Editing a minibinder against a bacterial (R)-specific enoyl-CoA hydratase

The starting design is a 90-residue minibinder that lays two helices and their connecting loop across strands and a loop of its target, a bacterial (R)-specific enoyl-CoA hydratase.

Target sequence: MNAAFQPTDPSVDHVDQIAFEDLVIGQTAEIRHEVSEEGVRTFAHLTGDTNPIHLSEAYAANTRFGGRIAHGLYTASLISAVLGTKLPGPGAVYLSQTMKFRAPVRLGDVVVTQVEITALDPGRQRATFFCTCSVGDKVVLDGEAQVMVPSRSEIEAELA

Starting binder sequence: RILSAEEIREIAKRNAERAKAGLLSTETTKTSVAQLIEEFIELAKKEGKKPDEEDAKRLLEELKDKEDLEDILKLFEELIKMLEAYEKEQ

Predicted starting complex, target first:
């Protein structure tokens, strides 16, 4: 028995996949995420982005921000979570993302990330999403994502 | 499923506002309005509203020649007006 090939989380072995044909322009999905100190420290060590503006309250207090802020890309990564787990969800391929950082995100903030289908291109099996991250009523990040979504026939062929 | 006129109009309003604010690329804006016009064509066809179907088809043809954001946005506004009138025909 090869011990290196073992399931790590069987709760995700079964996935329901949304086919390209099931997508509708204007469809939305969202998640909520609380920015924690542990999350920001983990992101910094994982990526190597250890800028003290994210990690040192003493340093950050003396900046124009007056305190620590989350990495812009920490916040942007939440778009991937919505696209990959909710809409379109598993099976989709994340192709591109534009983004503009509108306001800082602070430790303790609750970020709501929403995606909305703005265009569908059947010839390329591509869905375009308008994406926002918000803290309260304030949009802190927005952008446009492109995602390839498998057709129903492609999904069915994988099951055969 | 076929979108209602209200659903098409609300999506069109949101995407036109996003495009005016520079939040959507011109390519996305053009594709979005084209798809919304096509949704309206299918709705008008299903409901037997031939003049609305023909007007929407004419709008879609007019869009094909537009490449500037300002011109595309004018067609968005025209679509929204058509949908407002369509909703009031009850």

On the binder's first helix, Ile11 rests against target Ile25 and Gly26, while Arg14 and Arg18 form salt bridges with target Glu116. Binder Arg18 also joins Leu23 and Leu24 of the connecting loop around target Phe130. On the binder's second helix, Glu27 pairs with target Arg124, Thr28 hydrogen-bonds to target Glu144, and Ser32 and Gln35 bond to the backbone of target Thr118 and Leu120, respectively.

All structures here are computed, and each outcome comes from comparing predicted interfaces, not from measurement. Every variant is made from the baseline, the best design so far. Residues belong to the binder unless marked as the target's.

1. Problem: What follows from changing Ile11 to Val in the first helix? Solution: The edit is predicted to be tolerated, and the baseline stands. Valine still meets target Ile25 and Gly26, so isoleucine's extra carbon appears to add little.

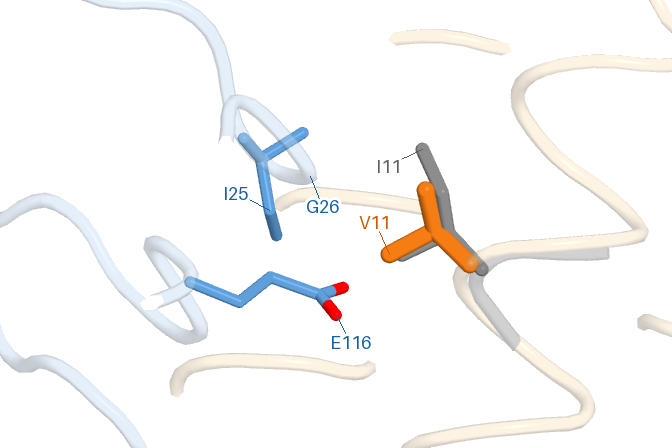
Ile11 to Val, with the old side chain in gray, the new one in orange, and target Ile25, Gly26 and Glu116 in blue. Only one of the repeated predictions is pictured each time, with dashes for its possible hydrogen bonds; some don't hold up in repeat predictions, and the text doesn't count them.

2. Problem: How does a variant fare with Arg18 to Asn and Leu36 to Tyr, one edit in each helix? Solution: It suffers a large predicted loss and is dropped. Arg18 engaged target Glu116 and Phe130, and Leu36 lay against target Ile25. The variant cannot be placed reliably on the target, and either edit could be responsible.

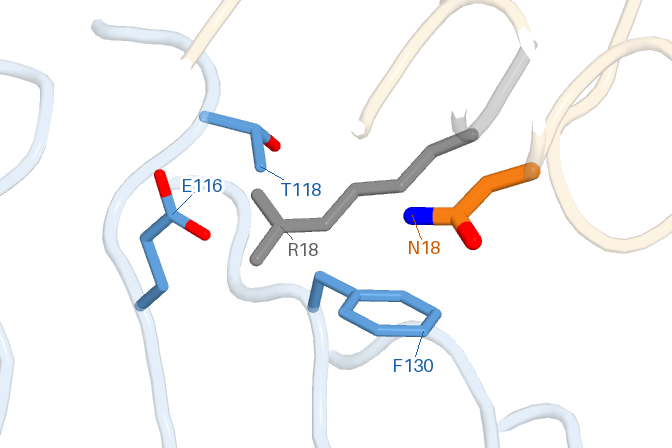
Arg18 to Asn beside target Glu116, Thr118 and Phe130.

3. Problem: What does Thr28 to Gln do in the second helix? Solution: It is predicted to be severely damaging and is not kept. Threonine fitted against target Thr128 and Glu144, hydrogen-bonding to the latter, whereas glutamine only grazes target Thr98 and Glu144. The connecting loop gains contacts with target Arg102 and Val139, but the second helix loses contacts with target Thr118, Ala119 and Leu120. The longer side chain probably shifts the binder out of position.

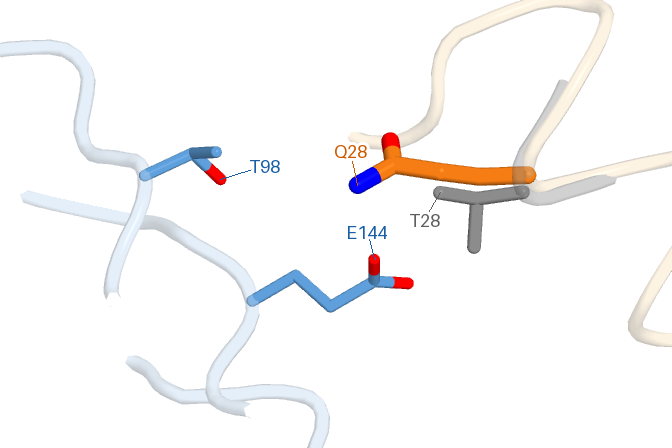
Thr28 to Gln near target Thr98 and Glu144, with the old binder laid onto the new pose.

4. Problem: What is the effect of Ile11 to Trp? Solution: A large predicted loss rules it out. Isoleucine sat against target Ile25 and Gly26, but with tryptophan no dependable binding arrangement emerges. Since valine was tolerated, the bulky ring may simply lack room.

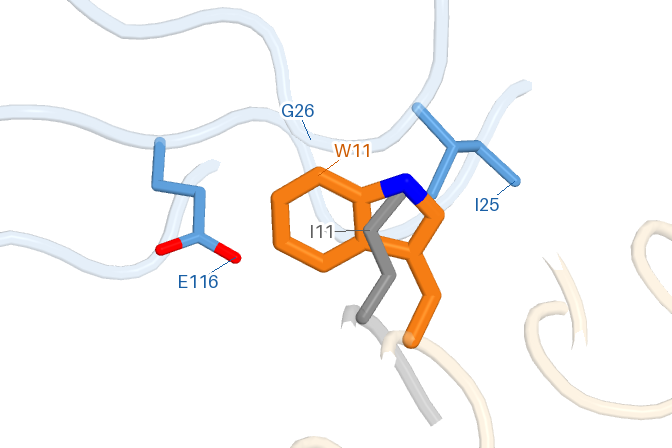
Ile11 to Trp beside target Ile25, Gly26 and Glu116.

5. Problem: What happens with Leu24 to Tyr in the connecting loop and Gln35 to Phe in the second helix? Solution: The pair is predicted to be tolerated, without displacing the baseline. Tyr24 keeps target Phe130 and adds target Thr118 and Glu144. Phe35 trades target Ala119 for target Pro122 and gives up the hydrogen bond to target Leu120. Elsewhere, Asn15 gains a bond to the backbone of target Thr118, while Leu3 leaves target Val24. These changes may roughly cancel.

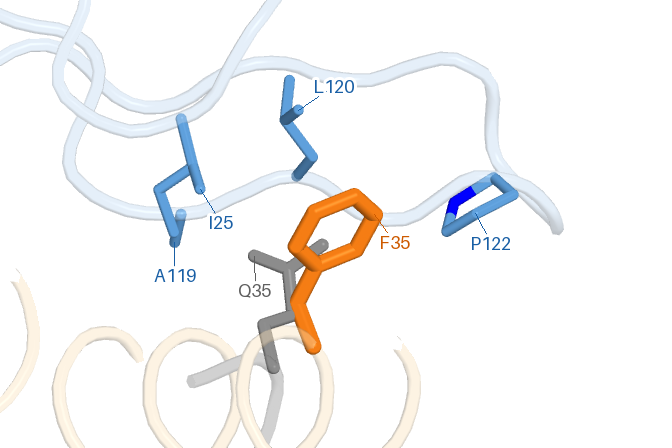
Gln35 to Phe among target Ile25, Ala119, Leu120 and Pro122.

6. Problem: How does the design respond to Arg18 to Met? Solution: The edit is predicted to be highly damaging, so arginine stays. The model finds no trustworthy placement for this variant. Methionine could in principle cover target Phe130 but cannot form the salt bridge with target Glu116, which suggests that the charge matters.

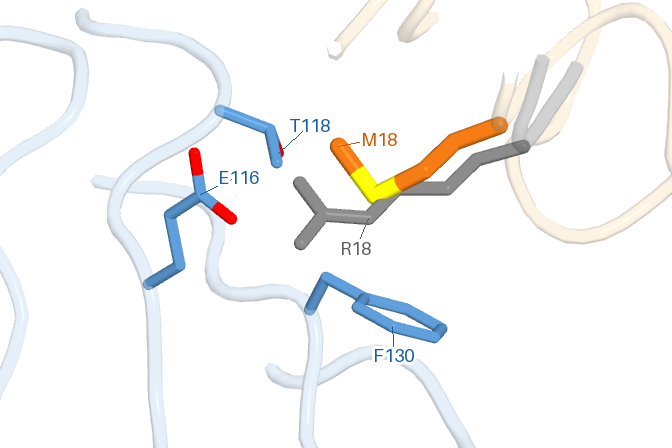
Arg18 to Met near target Glu116, Thr118 and Phe130.

7. Problem: What comes of Leu23 to Phe in the loop with Leu36 to Arg in the second helix? Solution: The result is a large predicted loss, and both leucines remain. They covered target Phe130 and Ile25, respectively, and the variant's position is too uncertain to assign new contacts. Crowding in the loop or a charge beside a nonpolar patch could each explain it.

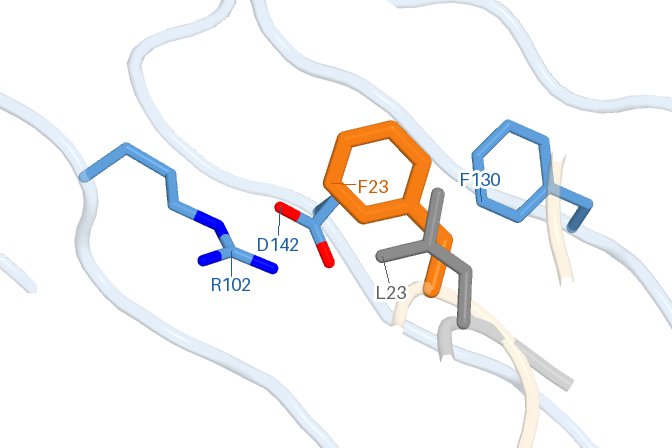
Leu23 to Phe near target Arg102, Phe130 and Asp142.

8. Problem: What follows from Glu39 to Gln in the second helix? Solution: This brings a predicted gain and becomes the baseline. Glutamate had no consistent target contact, and glutamine merely brushes target Ile25. Removing a negative charge near the interface may help, but the contacts alone do not explain the result.

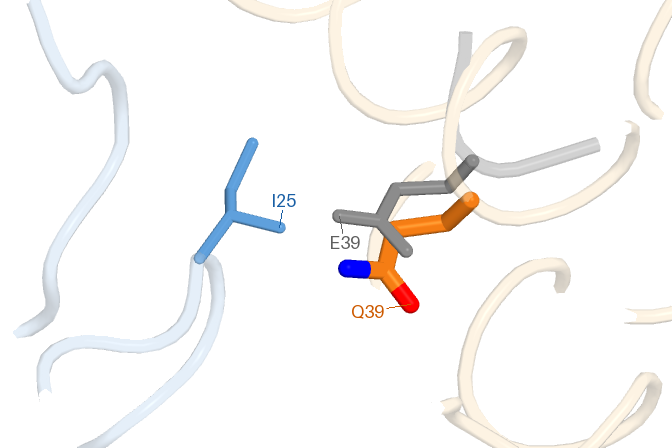
Glu39 to Gln beside target Ile25.

9. Problem: How does a variant fare with Ile11 to Val and Gln35 to Asn? Solution: The pair is predicted to be strongly advantageous, and both edits join Gln39 in the baseline. Val11 keeps target Gly26 but releases target Ile25. Asn35 exchanges target Ala119 for target Ile25 while still lying against target Leu120 and bonding to its backbone, and Asn15 regains contact with target Thr118. The shorter amide may seat the helix better. Valine alone changed little earlier, which points toward Asn35, but the edits may act together.

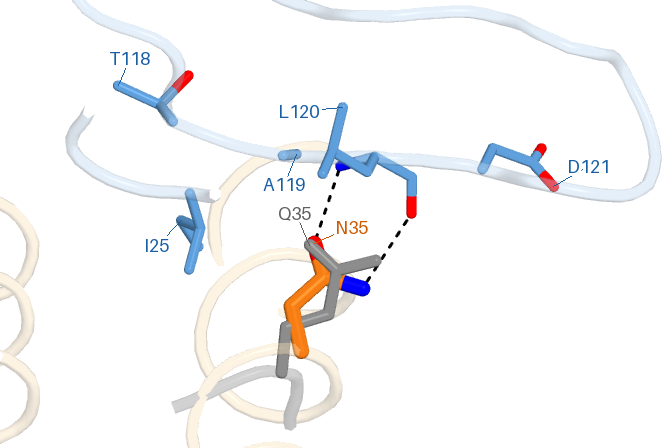
Gln35 to Asn among target Ile25, Thr118, Ala119, Leu120 and Asp121.

10. Problem: What do Arg18 to Met and Leu24 to Asn do together? Solution: They produce a large predicted loss and are discarded. Met18 touches target Thr118 and Phe130 but lacks the salt bridge to target Glu116. Asn24 only skims target Phe130 and Glu144, where leucine was well seated, and the Ser25 backbone loses its bond to target Glu144. Both edits plausibly contribute, though Met18 was already damaging alone.

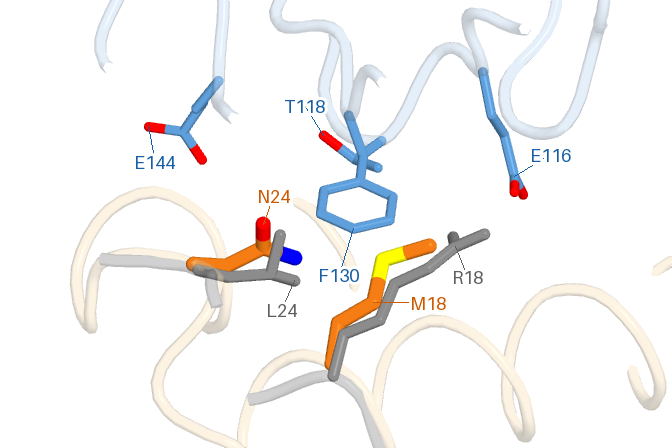
Arg18 to Met and Leu24 to Asn with target Glu116, Thr118, Phe130 and Glu144.

11. Problem: What is the effect of Lys13 to Glu in the first helix? Solution: The charge reversal is predicted to be tolerated, leaving the baseline as it is. Neither side chain keeps in contact with the target, which probably explains the indifference.

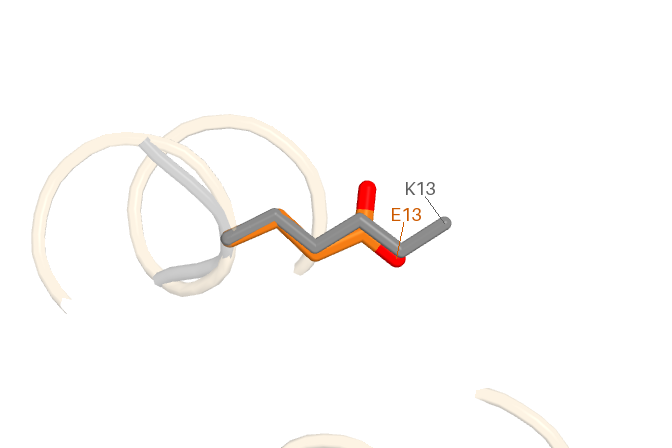
Lys13 to Glu, with no target residue close enough to be drawn.

12. Problem: What happens with Thr31 to Met and Asn35 to Phe, both in the second helix? Solution: The variant shows a predicted loss and is set aside. Met31 meets target Ala119, as threonine did. Phe35 adds target Pro122 but forfeits the bond to the backbone of target Leu120, and Glu27 loses its salt bridge with target Arg124. Phenylalanine was tolerated in place of glutamine in variant 5, so the cost may lie in giving up asparagine's fit, or in Met31.

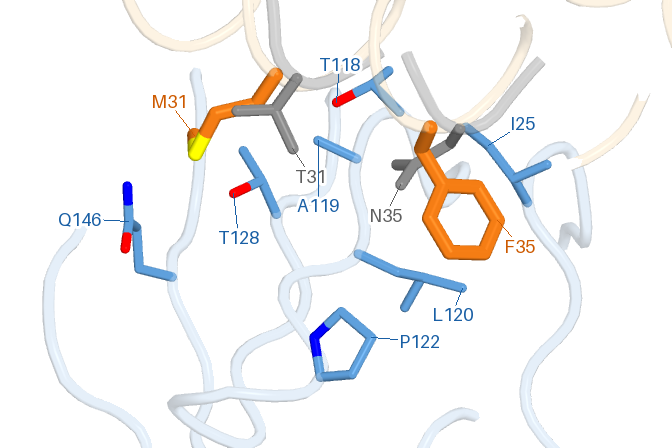
Asn35 to Phe and Thr31 to Met near target Ile25, Ala119, Leu120 and Pro122.

13. Problem: What comes of Arg1 to Glu at the binder's N-terminus with Val11 to Ser? Solution: The combination is predicted to be damaging and is not adopted. Glu1 settles against target Val24, which arginine hardly reached. Ser11, however, makes only glancing contact around target Gly26, and Asn35 no longer nestles against target Leu120. A small polar residue may fill position 11 poorly, though neither edit is tested alone.

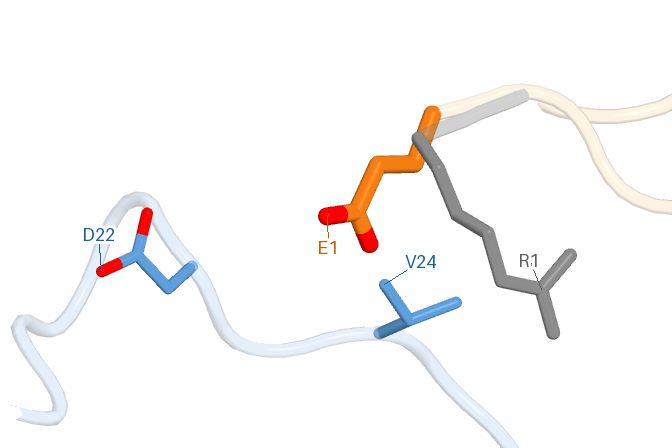
Arg1 to Glu beside target Asp22 and Val24.

14. Problem: How does the design respond to Glu27 to Tyr in the second helix? Solution: The prediction is essentially unchanged, and the baseline keeps glutamate. A hydrogen bond to target Asp121 replaces the salt bridge with target Arg124, so one polar contact may substitute for another here.

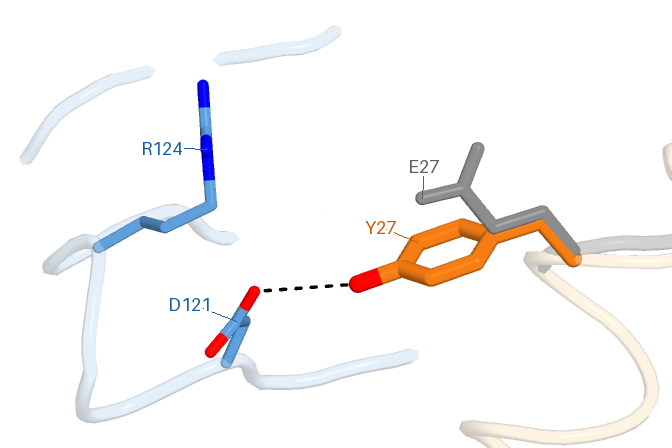
Glu27 to Tyr near target Asp121 and Arg124.

15. Problem: What do Arg18 to Leu and Thr28 to Asn do together? Solution: They incur a large predicted loss, and the baseline holds. Asn28 keeps the hydrogen bond to target Glu144, adds one to target Gln146 and touches target Thr128. Leu18 retains target Phe130 but cannot pair with target Glu116, and the bridge from Glu27 to target Arg124 also disappears. Losing Arg18 is the likelier cause, given variant 6, although Asn28 may share the blame.

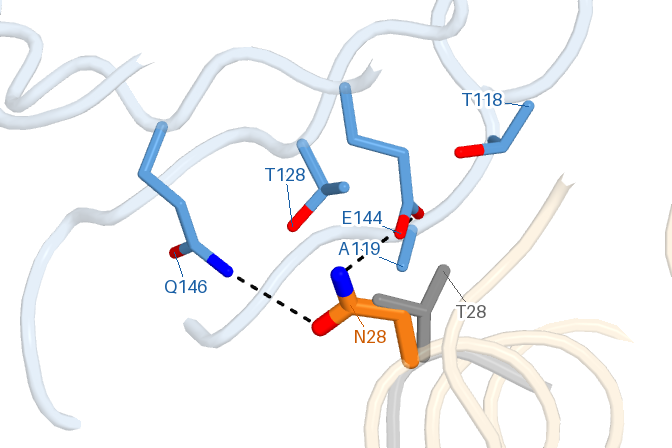
Thr28 to Asn near target Thr128, Glu144 and Gln146.

The best design overall is variant 9, a large predicted gain over the start with a confidently modelled interface. It carries Ile11 to Val, Gln35 to Asn and Glu39 to Gln.

Final binder sequence: RILSAEEIREVAKRNAERAKAGLLSTETTKTSVANLIEQFIELAKKEGKKPDEEDAKRLLEELKDKEDLEDILKLFEELIKMLEAYEKEQ

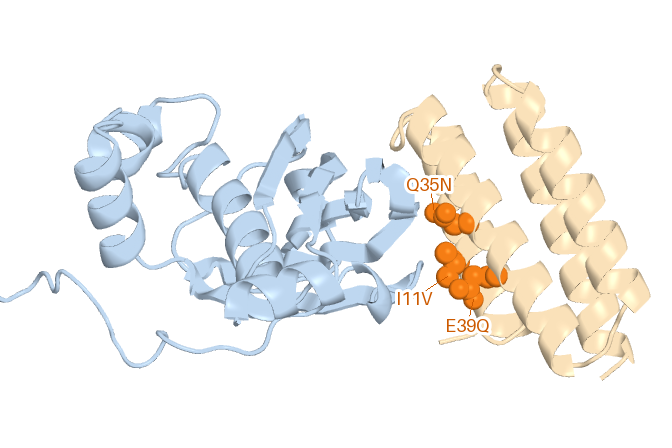
The final complex, with the target in pale blue, the binder in pale orange and the side chains that differ from the start as orange spheres.

Against this target, the predictions favor a binder that offers Arg14 and Arg18 to target Glu116, surrounds target Phe130 with nonpolar side chains such as Leu23 and Leu24, and sets Leu36 against target Ile25. They favor compact polar residues along the second helix: Thr28 for target Glu144, and Ser32 and Asn35 for the backbone of target Thr118 and Leu120. Position 11 does best with a modest nonpolar side chain, and position 39 with glutamine rather than glutamate, while positions 13 and 27 allow some freedom.

The clearest things to avoid are replacing Arg18, putting tryptophan at position 11 and lengthening Thr28 to glutamine. Serine at 11, asparagine at 24, and tyrosine or arginine at 36 are also suspect, although their predicted losses come only from paired edits.